# A nanobody against an AprI/Inh family metalloprotease inhibitor

The target was an AprI/Inh family metalloprotease inhibitor from the Pseudomonas chlororaphis group.

Target sequence: MTPHTLSCKTATWLLATLTIFYGALTMASSLRLADPSELVGHWQLQQAADPANGCTLDLLQNAALGDGAECLSKWIGEAAVGWFPEPDGIAITGREGSKVIFFSRQKDGLYEARLKSDGLIVLQRAAN

Starting nanobody, numbered sequentially: EVQLVESGGGLVQAGGSLRLSCVASGITSSLLVMAWYRQPPGNERDWVATILGGIIYYADSVKGRFTVSRDNAKNTLYLQMNSLEPEDTATYYCWDAAAEIWGQGTLVTVSS

Here is the predicted structure of the unmutated complex.
Amino acid sequence: MTPHTLSCKTATWLLATLTIFYGALTMASSLRLADPSELVGHWQLQQAADPANGCTLDLLQNAALGDGAECLSKWIGEAAVGWFPEPDGIAITGREGSKVIFFSRQKDGLYEARLKSDGLIVLQRAAN
Amino acid sequence: EVQLVESGGGLVQAGGSLRLSCVASGITSSLLVMAWYRQPPGNERDWVATILGGIIYYADSVKGRFTVSRDNAKNTLYLQMNSLEPEDTATYYCWDAAAEIWGQGTLVTVSS
């Protein structure tokens, strides 16, 4: 009447699953909410296809979009008028305050979004 | 200030290959977004490919024939061009997004 070795194998499985969960938690903790003052200013707005024909996009202190709002509006096919920071990115808002596109943070000063056409657009700090 | 210099252009027969180089010099702040363009004789400048971080995007006309790579230690962007066709004849330009500058270009001629 010998007990099985189930307890040893189950302990091994529990340790493996804990390792997986720790890895996932570490990735999730890399998300951060940027302060608006970090984002205010002049940005370059470019499509990955043909990036030299992009625009400047101004993020204003009052949460409005400045220069380049019409350019972005044309690309997304609806009005882009405002912005606010979100965890891991920047939300762009329309005339009624709804989110119309989201720029995901890739690193400080570099954000990406996908158009409905599946085209990639980039928001990058201007050199000056 | 950043400067871009392209090289590696020349005369090649259809079906041949060339590798272009774009060397960045001066104060290079990031080089995160760079692109290759080309201008066929008598035509407008056309987009060829973009490198964005680790992701590369190609125009449909070159997809599968052209490959972009980068050597960060040398600040050099490469364009490997295979299976060249006469319509690939153009002056090829390198462009940097952060500095908004163009290189001087390198001429590629593909004979039939």

All structures and binding outcomes described here came from a prediction model, and none was measured.

## The binder's CDRs and the target's A48–A52 loop

The first variant changed A to P at position 35 and Y to F at position 57. Binder A35 had rested on target P51, and binder Y57 on target A48 and L120. Predicted affinity fell sharply, and the nanobody could not be placed reliably. Proline may have distorted the binder's strand, though neither mutation was isolated here. The starting design remained the template, the best design so far.

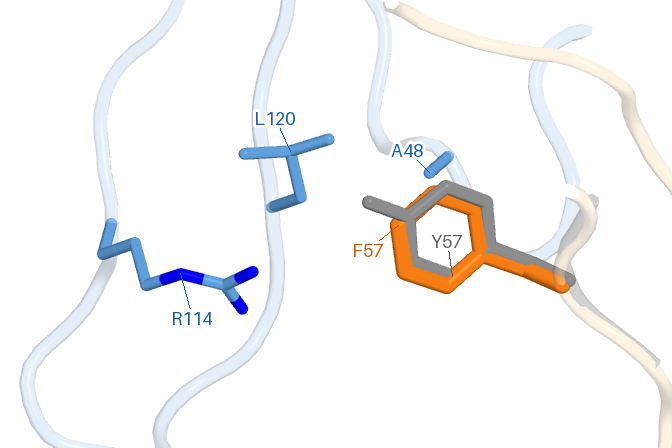
Y to F at position 57, overlaid on the template's pose, with the old side chain gray, the new one orange and target A48, R114 and L120 blue. In every panel, a dashed line is a polar contact in that particular model; the discussion ignores those that don't recur across predictions.

Next came L to T at position 32, which had touched target K107, and Y to M at position 57, beside target A48 and L120. Computed binding was essentially unchanged, so the template stayed. Binder T32 hydrogen-bonded to target K107 and met L110, while binder M57 kept only target L120. Gains and losses may have cancelled.

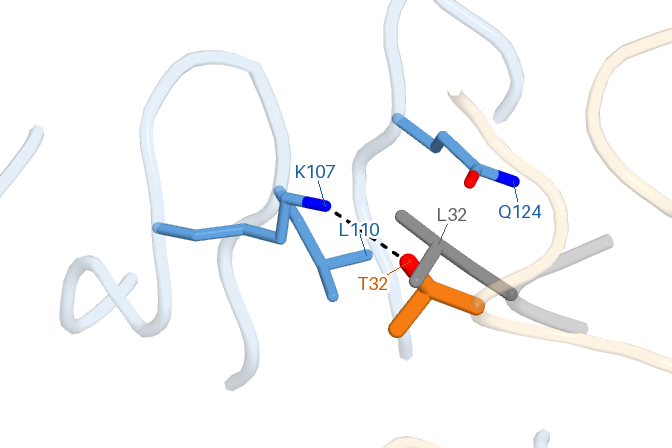
L to T at position 32, with target K107, L110 and Q124.

The third variant combined A to S at position 35, T to N at position 50, L to N at position 52 and A to D at position 97. The old residues had covered target P51, A48, L120 and V122, with hydrogen bonds to Q44 and the A48 backbone. Computed binding went far down. No dependable pose emerged, perhaps because polar groups suited this largely nonpolar surface poorly.

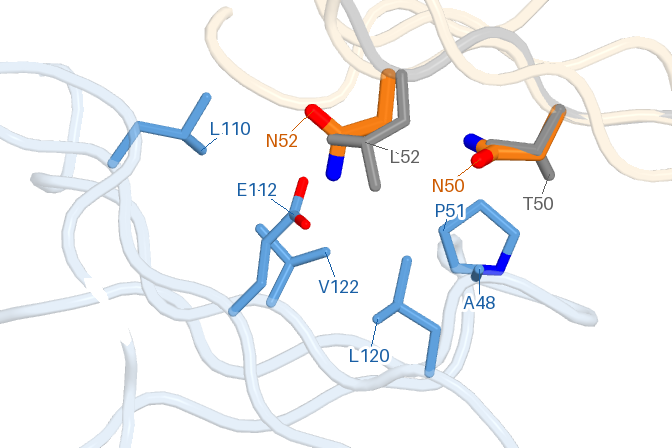
L to N at position 52 and T to N at position 50, overlaid on the template near target A48, P51, L120 and V122.

T to K at position 50 was paired with Y to L at position 57. Binder T50 had hydrogen-bonded to the backbone of target A48 and touched P51, while binder Y57 lay against target A48 and L120. The pair was predicted to weaken binding greatly and left the pose uncertain. Lysine was probably too long to replace threonine so near the target's backbone.

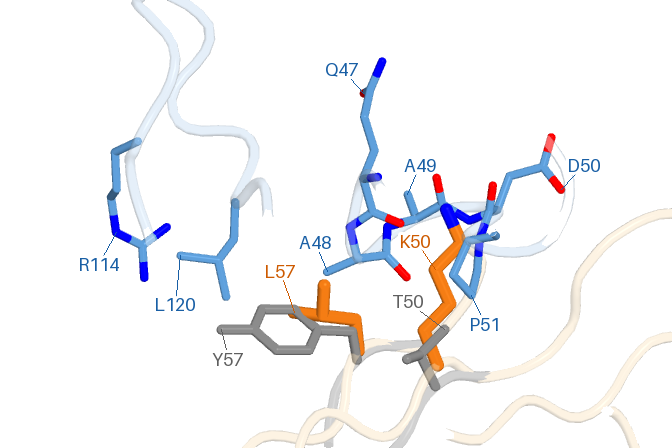
Y to L at position 57 and T to K at position 50, overlaid on the template near target A48, P51 and L120.

Another variant changed Y to R at position 57, over target A48 and L120, and A to I at position 98, which had grazed target Q44, Q124 and A127. Predicted affinity fell steeply, with no trustworthy pose. Arginine's charge may have been unwelcome on the nonpolar patch, although isoleucine could also have contributed.

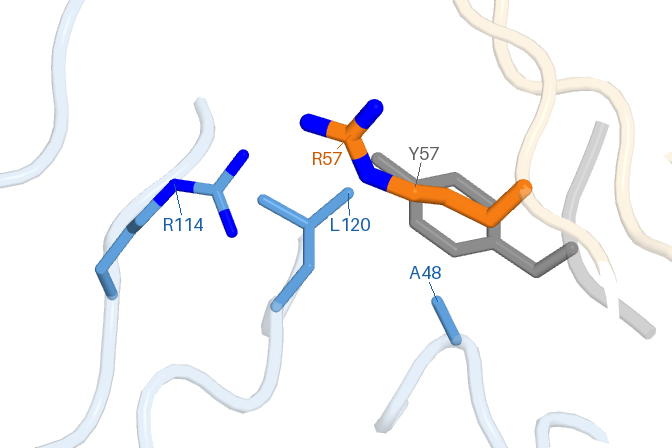
Y to R at position 57, with target A48, R114 and L120.

The sixth variant carried T to R at position 50, L to I at position 52, A to P at position 98 and E to K at position 100. The CDR2 pair had contacted target A48, P51, L120 and V122. Binder A98 had made only glancing contacts, and binder E100 had hydrogen-bonded to target Q44. These mutations were expected to reduce affinity severely. Without a reliable pose, the cause remained open, though crowding at position 50 was again plausible.

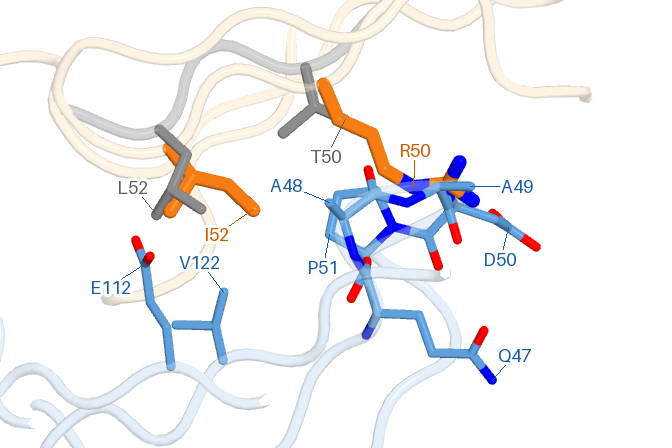
T to R at position 50 and L to I at position 52, overlaid on the template near target A48, P51 and V122.

V to P at position 33 then accompanied T to R at position 50. Binder V33 had brushed target Q46, V122 and Q124, while binder T50 held the backbone of target A48. Computed binding dropped a long way, and the pose was unresolved. Every replacement of binder T50 had coincided with a large loss, suggesting a need for its small side chain, but none was made alone.

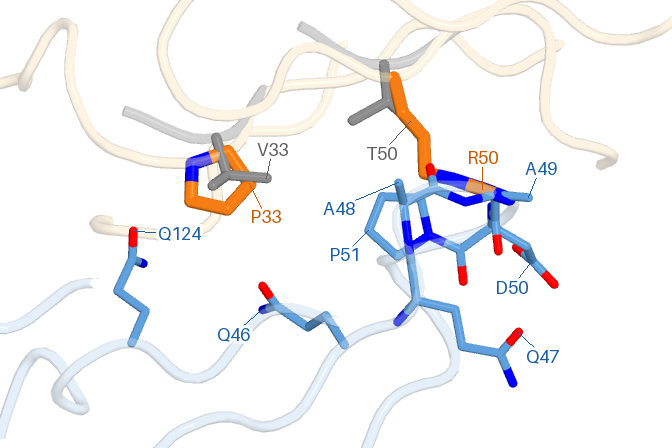
T to R at position 50 and V to P at position 33, overlaid on the template near target Q46, A48 and P51.

## The surface around target P51 and V122

The eighth variant changed L to D at position 32, which had leaned on target K107, and V to F at position 33, which had scarcely reached target Q46, V122 and Q124. Predicted affinity rose, and this became the template. Binder F33 packed against target Q46, P51, V122 and Q124, whereas binder D32 only skimmed target K107. The ring probably filled spare room between the target's loop and strands, outweighing contacts lost at binder positions 50, 52 and 97, although its effect was not isolated.

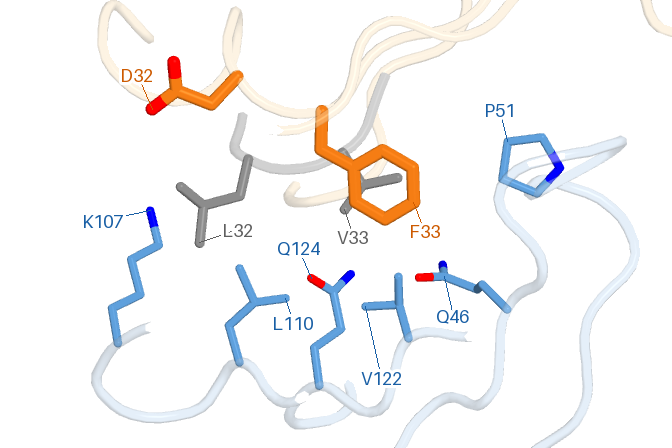
V to F at position 33 and L to D at position 32, with target Q46, P51, K107, V122 and Q124.

L to N at position 52 and Y to W at position 57 followed. In the new template, binder L52 lightly touched target A48, E112, L120 and V122, and binder Y57 sat on target A48. The mutations were predicted to weaken binding drastically, and no convincing pose formed. Lost nonpolar surface or an oversized ring could have been responsible.

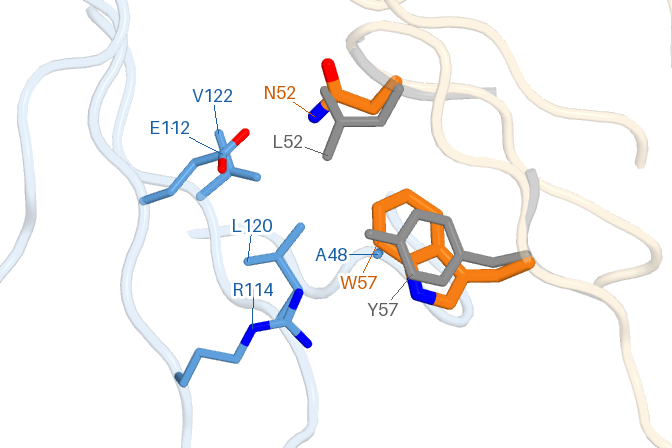
Y to W at position 57 and L to N at position 52, overlaid on the template near target A48, L120 and V122.

A single mutation, A to G at position 35, removed the methyl group that lay against target P51. Computed binding went down sharply, with no settled pose. That small contact may have mattered greatly, or glycine may have loosened the binder's strand.

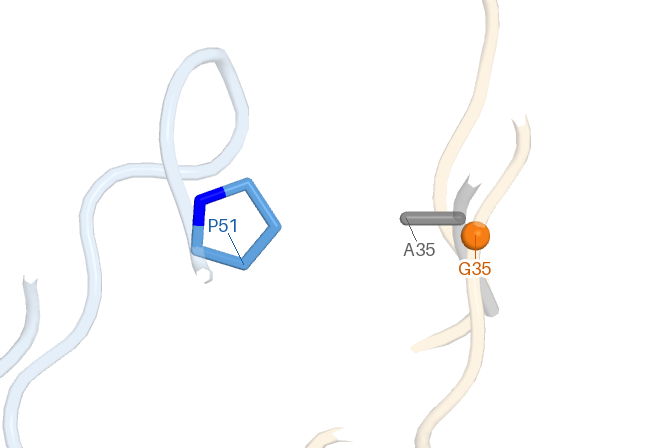
A to G at position 35, with target P51.

The next variant joined A to G at position 35 with L to G at position 52, A to R at position 97 and E to D at position 100. Binder A35 and E100 had contacted target P51 and Q44, respectively, while the other two made marginal contacts. Predicted affinity fell heavily, and placement was again uncertain. The glycine at position 35 might have sufficed, given its effect alone.

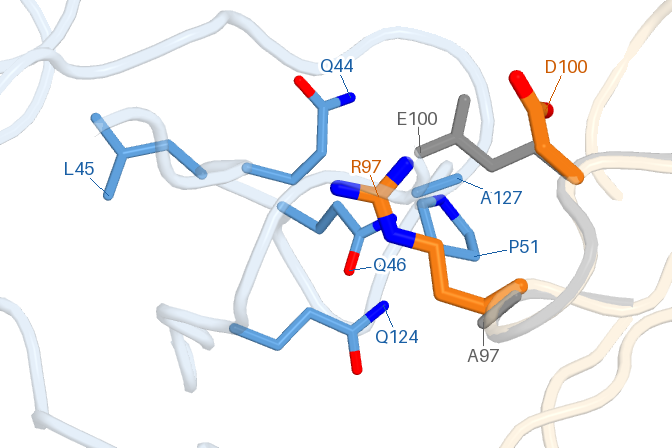
A to R at position 97 and E to D at position 100, overlaid on the template near target Q44, Q46 and Q124.

## CDR2, CDR3 and the target's strands

L to I at position 52 reshaped a side chain in loose contact with target A48, E112, L120 and V122. Predicted affinity held roughly steady, and the template kept leucine. Binder I52 fitted more closely against target A48 and V122, but either nonpolar isomer seemed adequate.

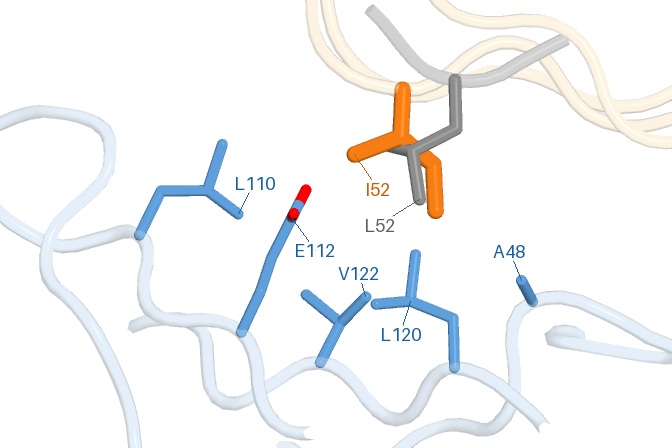
L to I at position 52, with target A48, E112, L120 and V122.

Y to F at position 57, beside target A48, came with E to L at position 100, beside target Q44. The pair was expected to enhance affinity and entered the template. Binder F57 covered both target A48 and L120, binder L100 stayed on target Q44, and the backbone of binder A97 gained hydrogen bonds to target Q46 and Q124. Binder F33 and W95 lost some packing, but the less polar side chains may have seated the nanobody better overall. In hindsight, proline was the likelier cause of the first variant's loss.

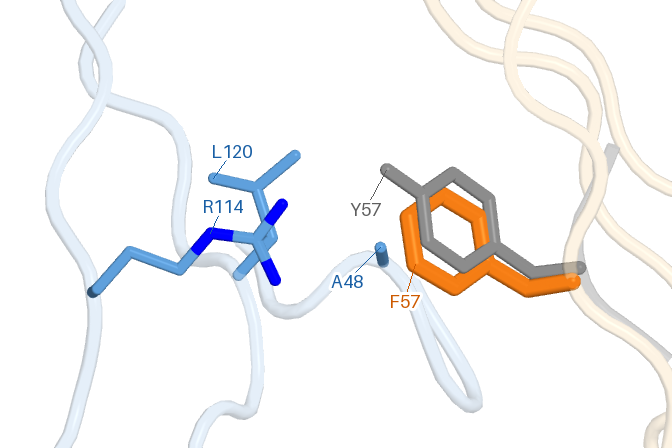
Y to F at position 57, with target A48, R114 and L120.

G to L at position 53 added a side chain where there had been no lasting target contact. Computed binding went up, and the mutation was carried forward. Binder L53 lay against target Q106, probably helping by extending the edge of the interface.

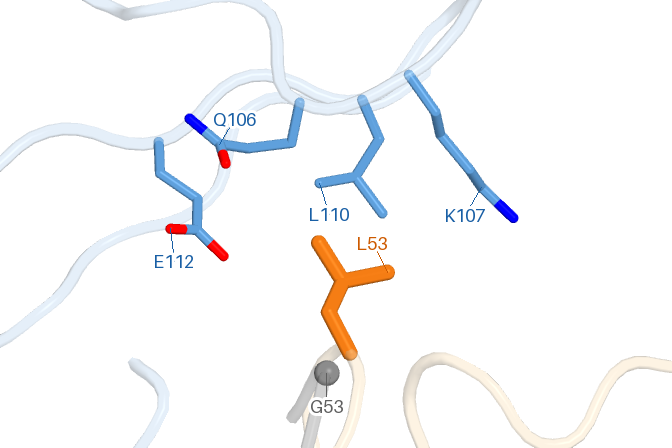
G to L at position 53, with target Q106, K107, L110 and E112.

The following variant changed G to D at position 54, I to K at position 55, A to Y at position 98 and A to N at position 99. The first two positions had lacked stable contacts. Binder A98 had shared a backbone hydrogen bond with target A127, which binder A99 merely brushed. The set was predicted to strengthen binding and became the template. Binder K55 formed a salt bridge with target E112 and lay against L120. Binder Y98 packed against target Q124 and A127, and its backbone hydrogen-bonded to target Q44. These two seemed the likeliest contributors, since binder D54 and N99 gained no contacts, but none was tested separately.

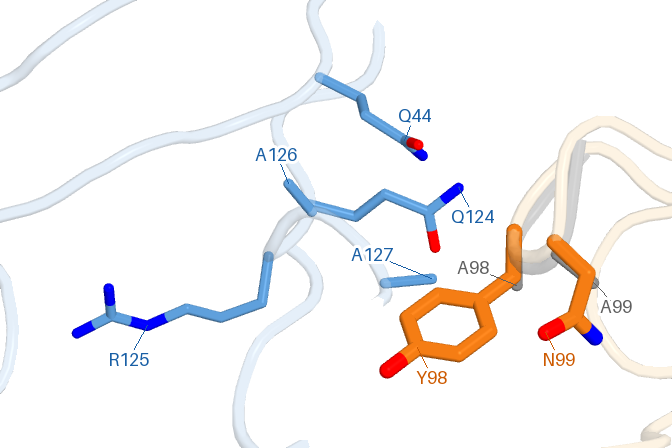
A to Y at position 98 and A to N at position 99, with target Q44, Q124 and A127.

Then came L to W at position 52, F to I at position 57, A to N at position 97 and L to Q at position 100. Binder L52 had touched target L110, E112 and V122, and binder F57 had covered target A48 and L120. The backbone of binder A97 had bonded to target Q44, Q46 and Q124, with binder L100 also against that Q44. Predicted affinity fell, and the template was retained. Binder W52 added a hydrogen bond to target E112 and binder Q100 kept its contact, but binder I57 hardly reached its patch and binder N97 lacked the bond to target Q44. Those losses may have outweighed what tryptophan added.

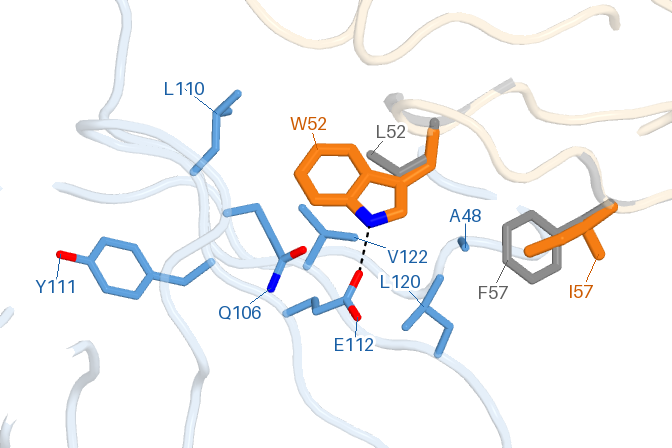
L to W at position 52 and F to I at position 57, with target A48, L110, E112, L120 and V122.

## CDR1 beside target Q46 and P51

F to Q at position 33 and K to H at position 55 replaced the ring over target Q46, P51 and V122 and the lysine paired with target E112. Computed binding went down, so neither was kept. Binder Q33 hydrogen-bonded to target Q124 but lost the ring's packing, binder H55 only grazed target E112, and binder A35 came away from target P51. The new hydrogen bond apparently could not replace both the packing and the salt bridge.

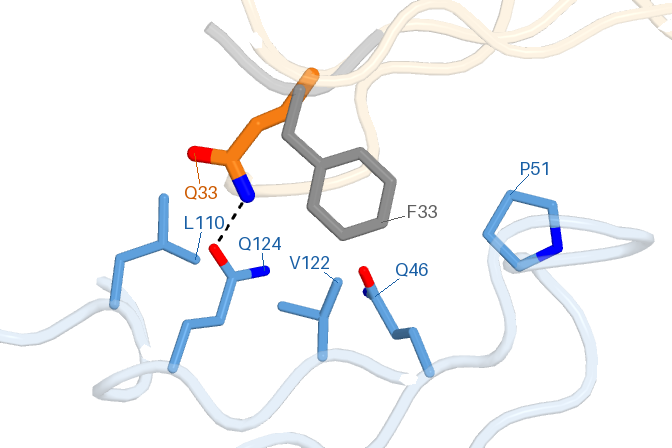
F to Q at position 33, with target Q46, P51, V122 and Q124.

A to K at position 35 put a long, charged side chain where a methyl group had met target P51. It was expected to reduce affinity greatly, gave no credible pose and was not kept. Together with the glycine result, this suggested a space closely matched to alanine.

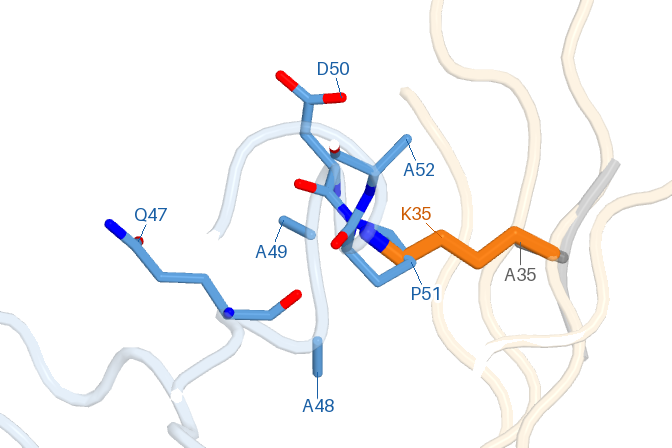
A to K at position 35, overlaid on the template near target D50, P51 and A52.

## The whole interface

The best design was the fifteenth variant, with predicted binding far stronger than at the start. Its new residues were D32, F33, L53, D54, K55, F57, Y98, N99 and L100.

Final sequence: EVQLVESGGGLVQAGGSLRLSCVASGITSSLDFMAWYRQPPGNERDWVATILLDKIFYADSVKGRFTVSRDNAKNTLYLQMNSLEPEDTATYYCWDAYNLIWGQGTLVTVSS

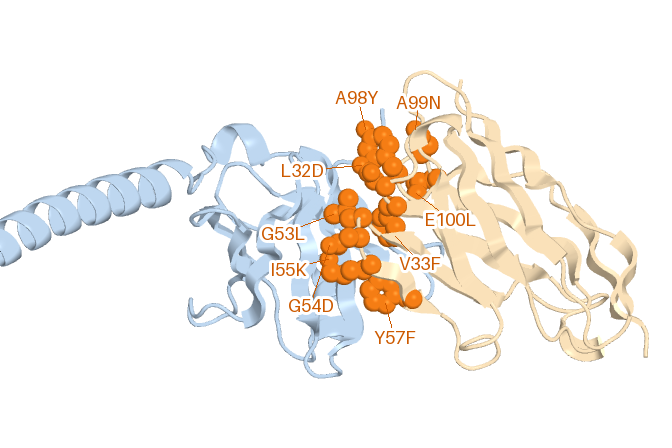
The final complex, with the target pale blue, the binder pale orange and side chains differing from the start as orange spheres.

The predictions favored a close fit around the target's A48–A52 loop: alanine at binder position 35 against target P51, threonine at 50 against the backbone of target A48, and an aromatic ring at 33 spanning loop and strands. Binder Y37, W47, W95 and W102 also held this loop but were never varied.

Along the target's strands, the predictions favored leucine or isoleucine at binder position 52, leucine at 53 and phenylalanine at 57. Binder K55 and D32 supplied charges opposite to target E112 and K107, and both formed salt bridges in the final model. Target Q44, Q46 and Q124 were best served by backbone hydrogen bonds from binder A97 and Y98, with packing from binder Y98 and L100.

The predictions most clearly disfavored glycine or lysine at binder position 35. Less certainly, because the mutations came in groups, they argued against long charged residues at 50, asparagine or glycine at 52, prolines at the interface, and giving up the rings at 33 and 57 or the lysine at 55.